The target was a MazG nucleotide pyrophosphohydrolase domain-containing protein.

Target sequence: MDDSAWATIAELNHWLTKDSELPPETQKILQILKITEEAGEVAEAVIGATGQNPRKGFSHSWADVEKELCDVIITSMVALTRLNPEAGAVFQRELRRVAERALGPS

Starting nanobody, numbered sequentially along its chain: EVQLVESGGGVVQPGGSLRLSCAASGFTFSFRQMAWYRQAAGIERELIASIFSFGFTNYVDSVKGRFTISRDNSENTMYLQMNSLRAEDTGLYYCARIRNIIDIADYWGQGTLVTVSS

Folding the sequences together gives this model.
């Protein structure tokens, strides 16, 4: 992910916190825990896109699944930014570490 | 279709109690943050209490200690227990579902009227 995405996430993070009366530590914890709610919405969308609920049938599209996946990604990026203002560097370092283990020449 | 249906409003004397209910359907209730808003005449709706799917609750100062938000995921229902009611609590009370990525309500009920008068 490039620097412009992380800059937009930082703006969103500021917008989400500007009117909160919660202590900063509580806001941090809640932003992390919200990822579980977003993961549930991905599951709901997948079930709906595959018609696995016979009462509801095909209630969702694969475009809905893509949207919910983006929501998980965005929510996780906001949470990481709340933990560390250098979140972009943290993410890139971990991505490189994973890629070297999985994709490296040796 | 998402539906939120409030009930339990009524007329009560100052110092009295009411319990509001919000019956939810059309989505997986147990995955979603829910909230109560209220609207007095001539004023925009205000958030008064919220509850995350994992049970964390928040209140505005004006209701803290007097109101209790709760949920029953097996009944797809959220509640607001209102104690020590004041005339200032008079208004329409709305159940809302929160889109948690941006912390904004994305669906509303019709509202239930609470009137606190002697």
């Amino acid at each position: 992910m490039d620097d412009s995405a992380w800059a937009t996430i930082a703006e969103l993070n500021h917008w989400l916190t500007k009117d909160s009366e919660l202590p900063p530590e509580t806001q941090k914890i809640l932003q992390i825990l919200k990822i579980t709610e977003e993961a549930g919405e991905v599951a709901e969308a997948v079930i709906g896109a595959t018609g696995q609920n016979p009462r509801k049938g095909f209630s969702h599209s694969w475009a809905d699944v893509e949207k919910e996946l983006c929501d998980v990604i965005i929510t996780s990026m906001v949470a990481l930014t709340r933990l560390n203002p250098e979140a972009g560097a943290v993410f890139q370092r971990e991505l490189r570490r994973v890629a070297e283990r999985a994709l490296g020449p040796s | 279709e998402v539906q939120l249906v409030e009930s339990g409003g009524g007329v009560v004397q100052p110092g009295g109690s009411l319990r509001l209910s919000c019956a939810a359907s059309g989505f997986t209730f147990s995955f979603r943050q829910m909230a109560w808003y209220r609207q007095a005449a001539g004023i925009e709706r205000e958030l008064i209490a919220s509850i995350f799917s994992f049970g964390f609750t928040n209140y505005v100062d004006s209701v803290k200690g007097r109101f209790t938000i709760s949920r029953d995921n097996s009944e797809n229902t959220m509640y607001l227990q209102m104690n020590s009611l004041r005339a200032e609590d008079t208004g329409l009370y709305y159940c809302a579902r929160i889109r948690n990525i941006i912390d904004i309500a994305d669906y509303w009920g019709q509202g239930t009227l609470v009137t606190v008068s002697s």

All structures and binding outcomes here were computed predictions, not laboratory measurements.

## Round 1: F54Y

F54Y, in CDR2 of the binder, was predicted to impair binding severely. F54 had rested against L30, L33 and E37 on a target helix, whereas the tyrosine variant could not be placed reliably on the target. The added hydroxyl may have been hard to accommodate beside the leucines, although there was no dependable structure to confirm this. The starting design remained the current lead.

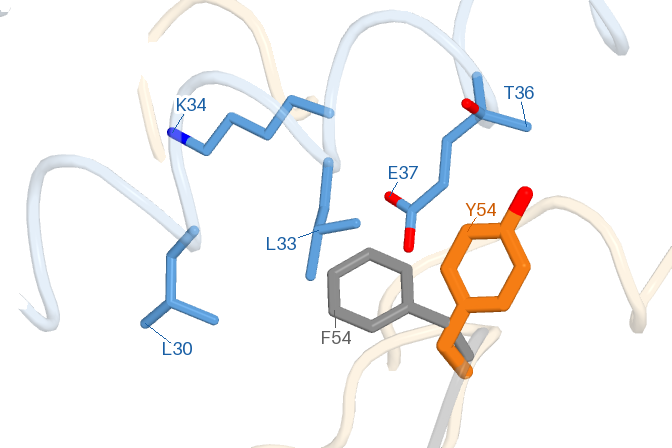
F54Y beside target L30, L33 and E37, with the old side chain in gray, the new one in orange and target residues in blue. Only one of the repeated predictions is pictured each time, with dashes for its possible hydrogen bonds; the description keeps to bonds found in a majority of the models.

## Round 2: F31I

Introducing F31I into CDR1 of the current lead improved its predicted grip on the target. F31 had contacted target G40, and I31 kept that contact while also reaching E41. Glycine leaves a shallow patch on a helix, which the compact, branched isoleucine may have fitted better than a flat ring. The mutation was carried forward.

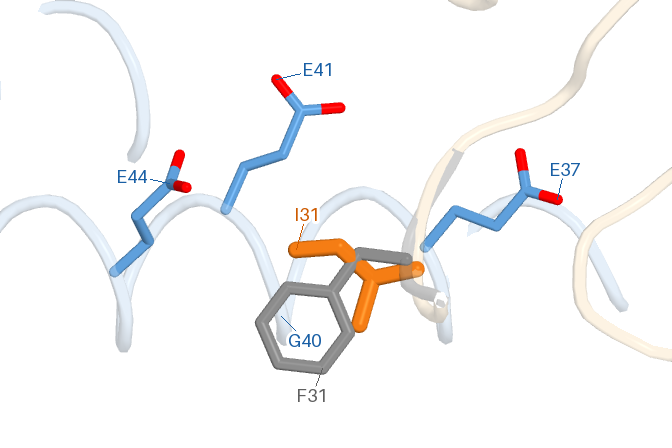
F31I with target E37, G40, E41 and E44.

## Round 3: F54W

With F54W, the binder ranked below the current lead in predicted binding. Tryptophan preserved this CDR2 position's contacts with target L33 and E37 but lost L30. The larger ring probably could not settle against both leucines as phenylalanine had, and F54 was retained.

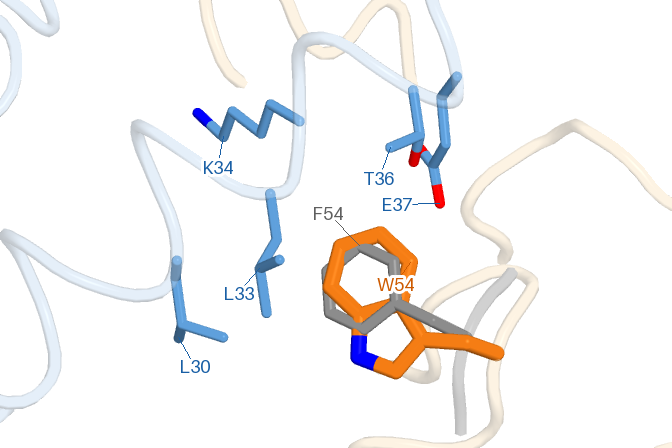
F54W with target L30, L33 and E37.

## Round 4: S53I

The complex bearing S53I was predicted to be far looser than that of the current lead. In CDR2, S53 had sat against target E37 and hydrogen-bonded to it through both backbone and side chain. The isoleucine variant yielded no trustworthy binding arrangement. Replacing a small hydrogen-bond donor with a bulkier hydrocarbon plausibly crowded the carboxylate and deprived it of a partner. The mutation was rejected.

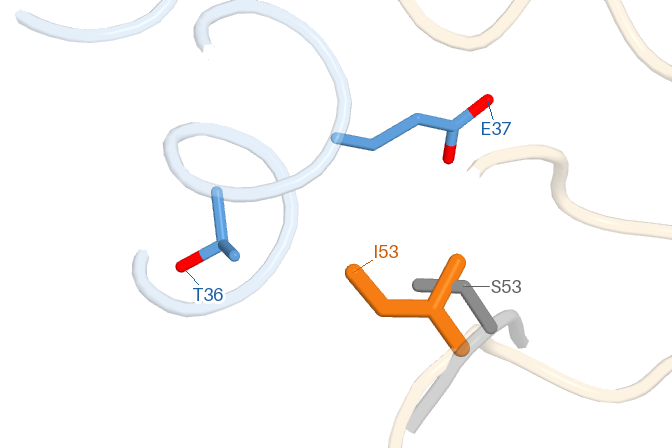
S53I next to target T36 and E37.

## Round 5: N100Q

When N100Q was introduced into CDR3, the computed verdict was weaker binding. N100 had lain against target K34, with a backbone hydrogen bond to that residue and a side-chain bond to E37. Q100 kept these bonds and added one to E41, but its packing shifted from K34 to E37. Binder I101 also gained a backbone hydrogen bond to target E38. The longer side chain may have fitted less well despite the extra bonds, and N100 was kept.

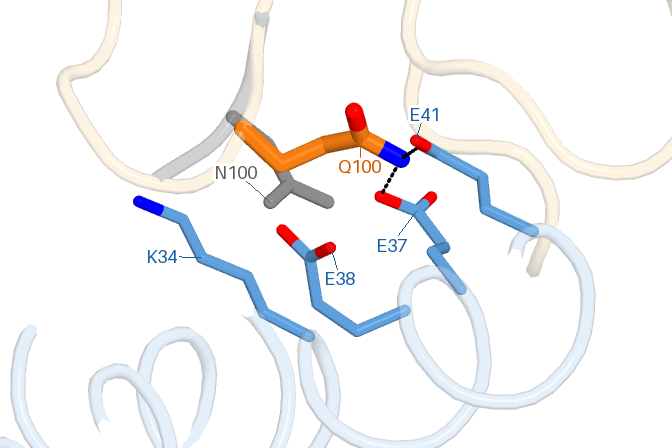
N100Q among target K34, E37, E38 and E41.

## Round 6: Q33R

Q33R was predicted to impair binding. In CDR1, Q33 had only grazed target E37, while R33 brought a positive charge close to target K34. Repulsion probably outweighed the gains elsewhere, where binder T28 packed against target E44 and binder I101 formed a backbone hydrogen bond to target E38. The current lead was unchanged.

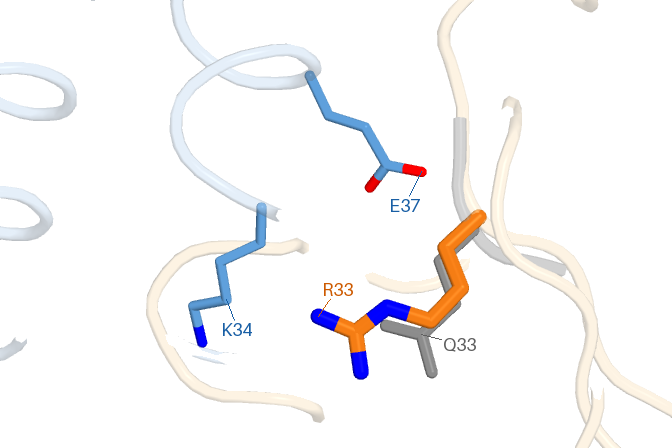
Q33R near target K34 and E37.

## Round 7: F56Y

Adding F56Y to the current lead left its modelled grip about the same. Either ring at this CDR2 position lay against target T26 and L30. The hydroxyl made no new bond and apparently cost little, in contrast to the same substitution at binder position 54. F56 stayed in place.

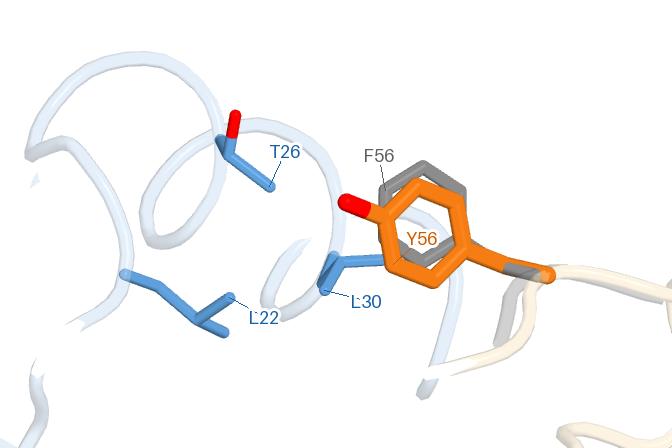
F56Y with target L22, T26 and L30.

## Round 8: D103N

With D103N, the binder ranked alongside the current lead in predicted binding. D103, in CDR3, had formed a salt bridge with target K34 and touched L16. N103 lost the L16 contact and engaged K34 through a hydrogen bond instead, suggesting that a neutral partner of similar size served the lysine adequately. The mutation was not adopted.

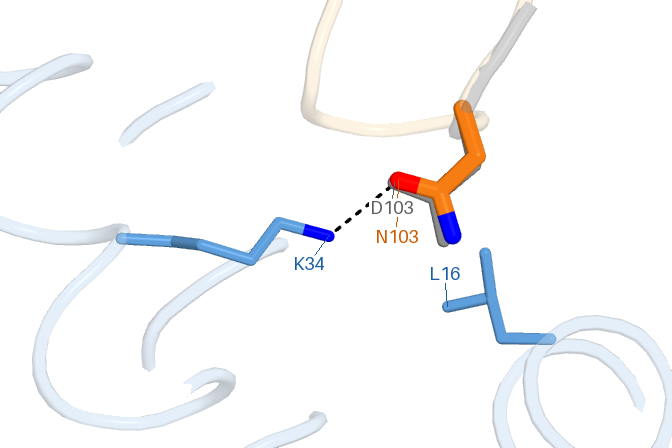
D103N beside target L16 and K34.

## Round 9: F27R

The complex carrying F27R was computed to be much looser than that of the current lead. F27, in CDR1, had made only glancing contact with target E44 and K56, and R27 found no stable partner. Elsewhere, binder T28 lost a hydrogen bond to target E44, and binder I102 lost its packing against target W15. Phenylalanine here often tucks into the nanobody and supports CDR1, so a charged replacement may have disturbed the loop and the wider binding arrangement. F27 was retained.

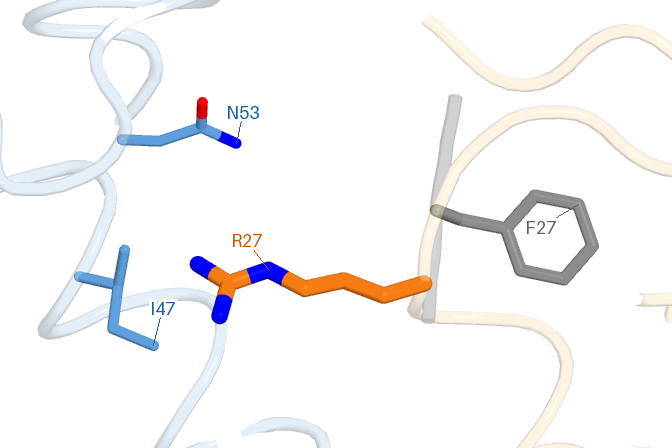
F27R, with the old binder laid onto the new pose, near target I47 and N53.

## Round 10: D103Y

For D103Y, the predicted result was a loss of binding strength. Tyrosine gave up the salt bridge to target K34, instead lying against L16 and K34 and hydrogen-bonding to Q31. Binder N100 lost its backbone bond to K34 and its bond to E37, forming new hydrogen bonds to K34 and E41, while binder Q33 also bonded to K34. Since removing the charge had been tolerated in D103N, the likelier cause was the ring's bulk and the accompanying rearrangement around CDR3. The mutation was discarded.

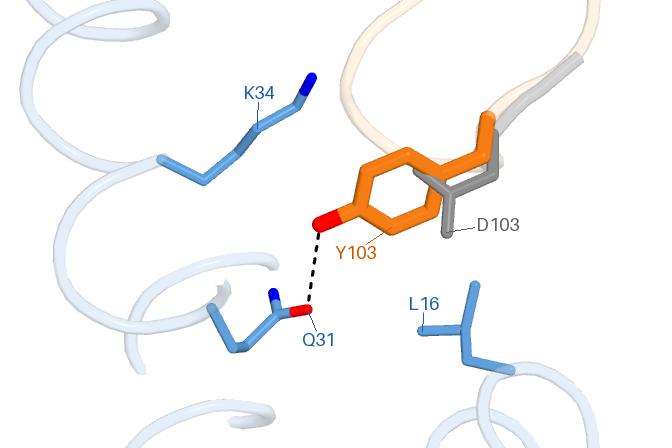
D103Y with target L16, Q31 and K34.

## Round 11: N58I

N58I was predicted to improve binding. Both side chains at this CDR2 position contacted L22 in a target loop, so the gain involved no new partner. A nonpolar isoleucine probably suited the leucine better than an amide, which is costly to shield from water. The mutation joined F31I in the current lead.

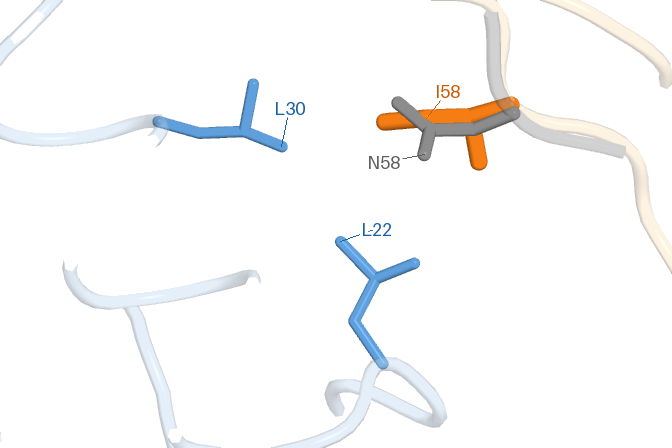
N58I near target L22 and L30.

## Round 12: N100D

Placing N100D in the current lead left its predicted hold on the target essentially unchanged. Aspartate kept the packing and backbone hydrogen bond with target K34, but lost the bond to E37 and put a negative charge near E37 and E38. Attraction to the lysine may have offset those costs in this version of the binder. N100 was kept.

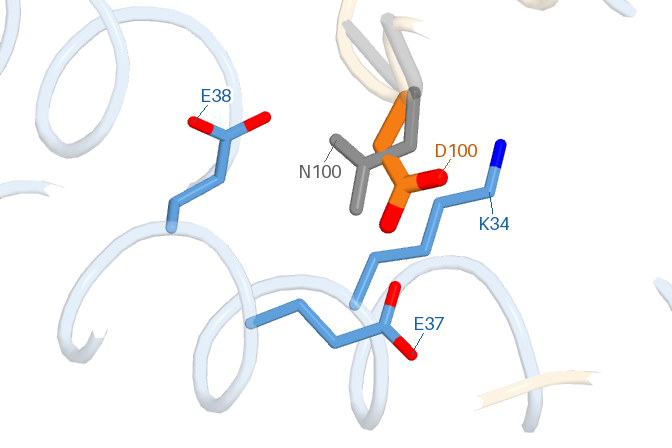
N100D among target K34, E37 and E38.

## Round 13: F56V

With F56V, the binder was expected to bind about as well as the current lead. The smaller valine no longer reached target T26 but still met L30. This suggested that a modest hydrophobic contact with the leucine was sufficient and that the aromatic ring was dispensable. The mutation was not carried forward.

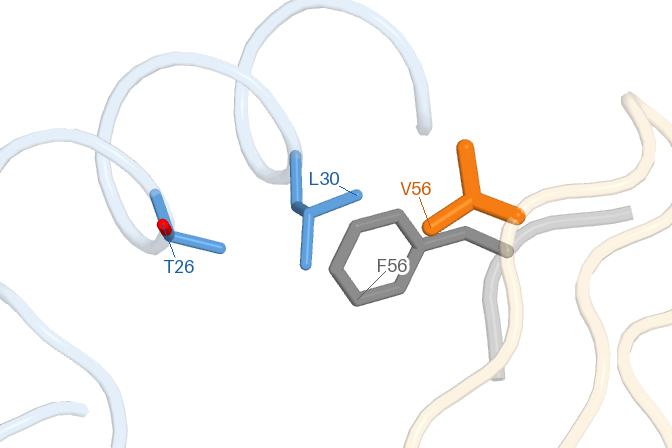
F56V beside target T26 and L30.

## Round 14: Q33Y

The complex bearing Q33Y was predicted to be tighter than that of the current lead. Like glutamine, tyrosine at this CDR1 position only brushed target E37, so its own contacts did not explain the gain. Binder N100, however, acquired a hydrogen bond to the backbone of target K34, and the ring may have helped indirectly by positioning CDR3. Q33Y entered the current lead.

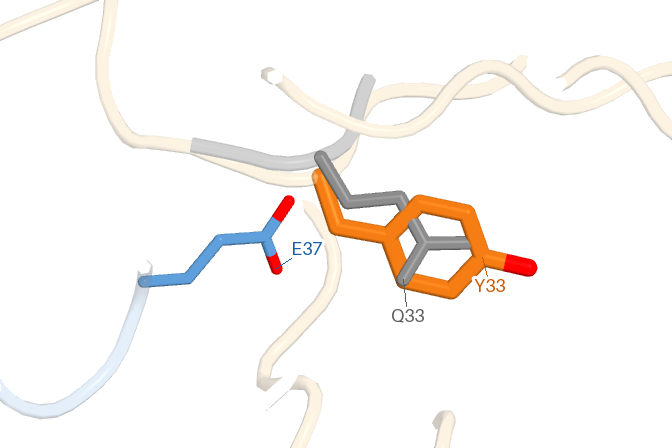
Q33Y near target E37.

## Round 15: F56W

When F56W was introduced, the modelled verdict was impaired binding. Tryptophan maintained the CDR2 contacts with target T26 and L30 and extended to I29 and L33. The broader contact did not account for the decline, although the large ring may have crowded binder F54, which also used L30 and L33. The current lead kept F56.

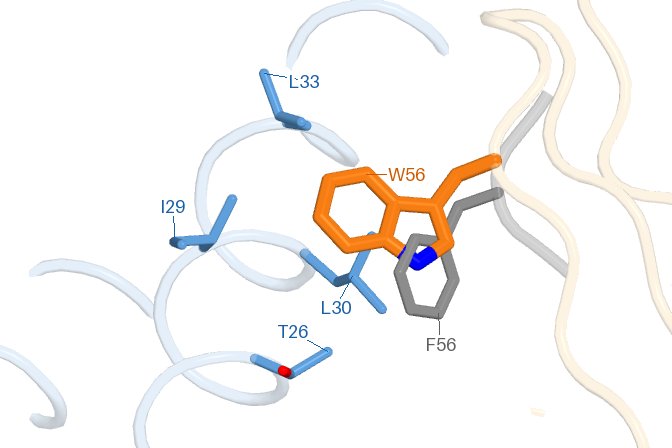
F56W with target T26, I29, L30 and L33.

## Round 16: N100D

N100D, now in the lead containing Y33, was predicted to impair binding severely. N100 had hydrogen-bonded to target E37 and to the backbone of K34, and aspartate lost both interactions. It retained its packing and its own backbone bond with K34, exchanged contact with E38 for E37, and sat close to the negative charges of E37, E38 and E41.

Only Q33Y distinguished this background from that of round 12. The tyrosine may therefore have held position 100 where an amide donor mattered more and a negative charge was harder to accommodate. The mutation was rejected.

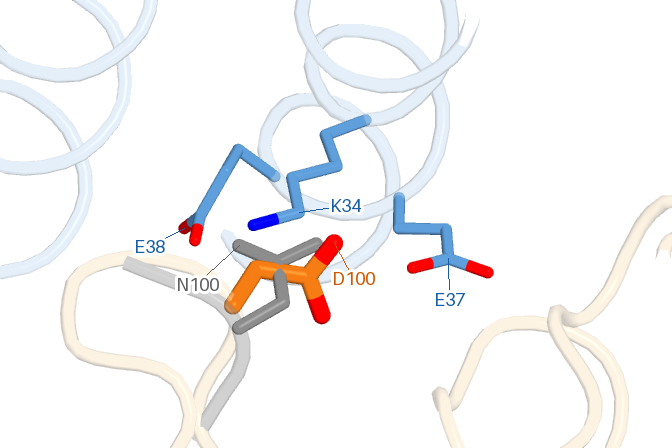
N100D beside target K34, E37 and E38.

## Final design

The best design combined F31I, Q33Y and N58I. It ranked far above the starting nanobody in predicted binding, and its interface was modelled with confidence.

Final sequence: EVQLVESGGGVVQPGGSLRLSCAASGFTFSIRYMAWYRQAAGIERELIASIFSFGFTIYVDSVKGRFTISRDNSENTMYLQMNSLRAEDTGLYYCARIRNIIDIADYWGQGTLVTVSS

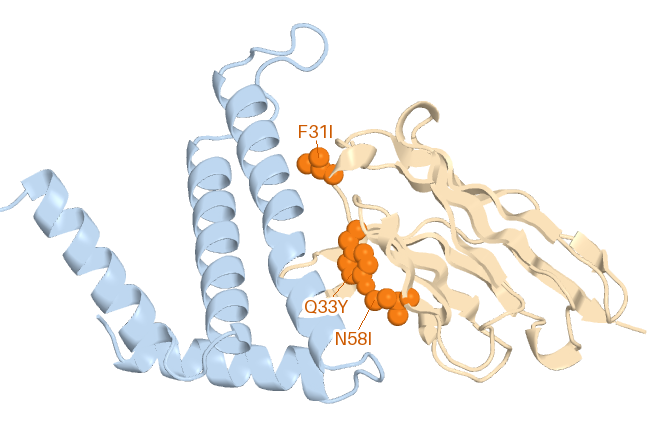
The final complex, with the target in pale blue, the binder in pale orange and the side chains of I31, Y33 and I58 as orange spheres.

The predictions favored a polar center around target K34 and E37. Binder S53 and N100 supplied compact hydrogen-bond donors to E37, N100 also engaged K34, and either aspartate or asparagine at position 103 suited that lysine. Farther out, binder T28 hydrogen-bonded to target E44, while binder R32 and R99 formed salt bridges with target E41 and D71, respectively, although these positions were not varied.

Around this center, the predictions favored hydrophobic side chains of matching size: isoleucine at 31 against target G40 and E41, isoleucine at 58 against L22, and phenylalanine at 54 against L30 and L33. Position 56 accepted phenylalanine, tyrosine or valine. Further packing, untested by mutation, came from binder F52 on target L30 and K34, I101 on target D71 and I74, and I102 and I104 on target W15. Binder F27 and Y33 were preferred despite little direct contact, possibly as loop supports.

The predictions disfavored arginine at 27 or 33, isoleucine at 53, tyrosine or tryptophan at 54, tryptophan at 56, glutamine at 100 and tyrosine at 103, as well as aspartate at 100 once Y33 was present. Overall, they favored side chains that matched the local shape and charge over larger ones that merely reached more of the target.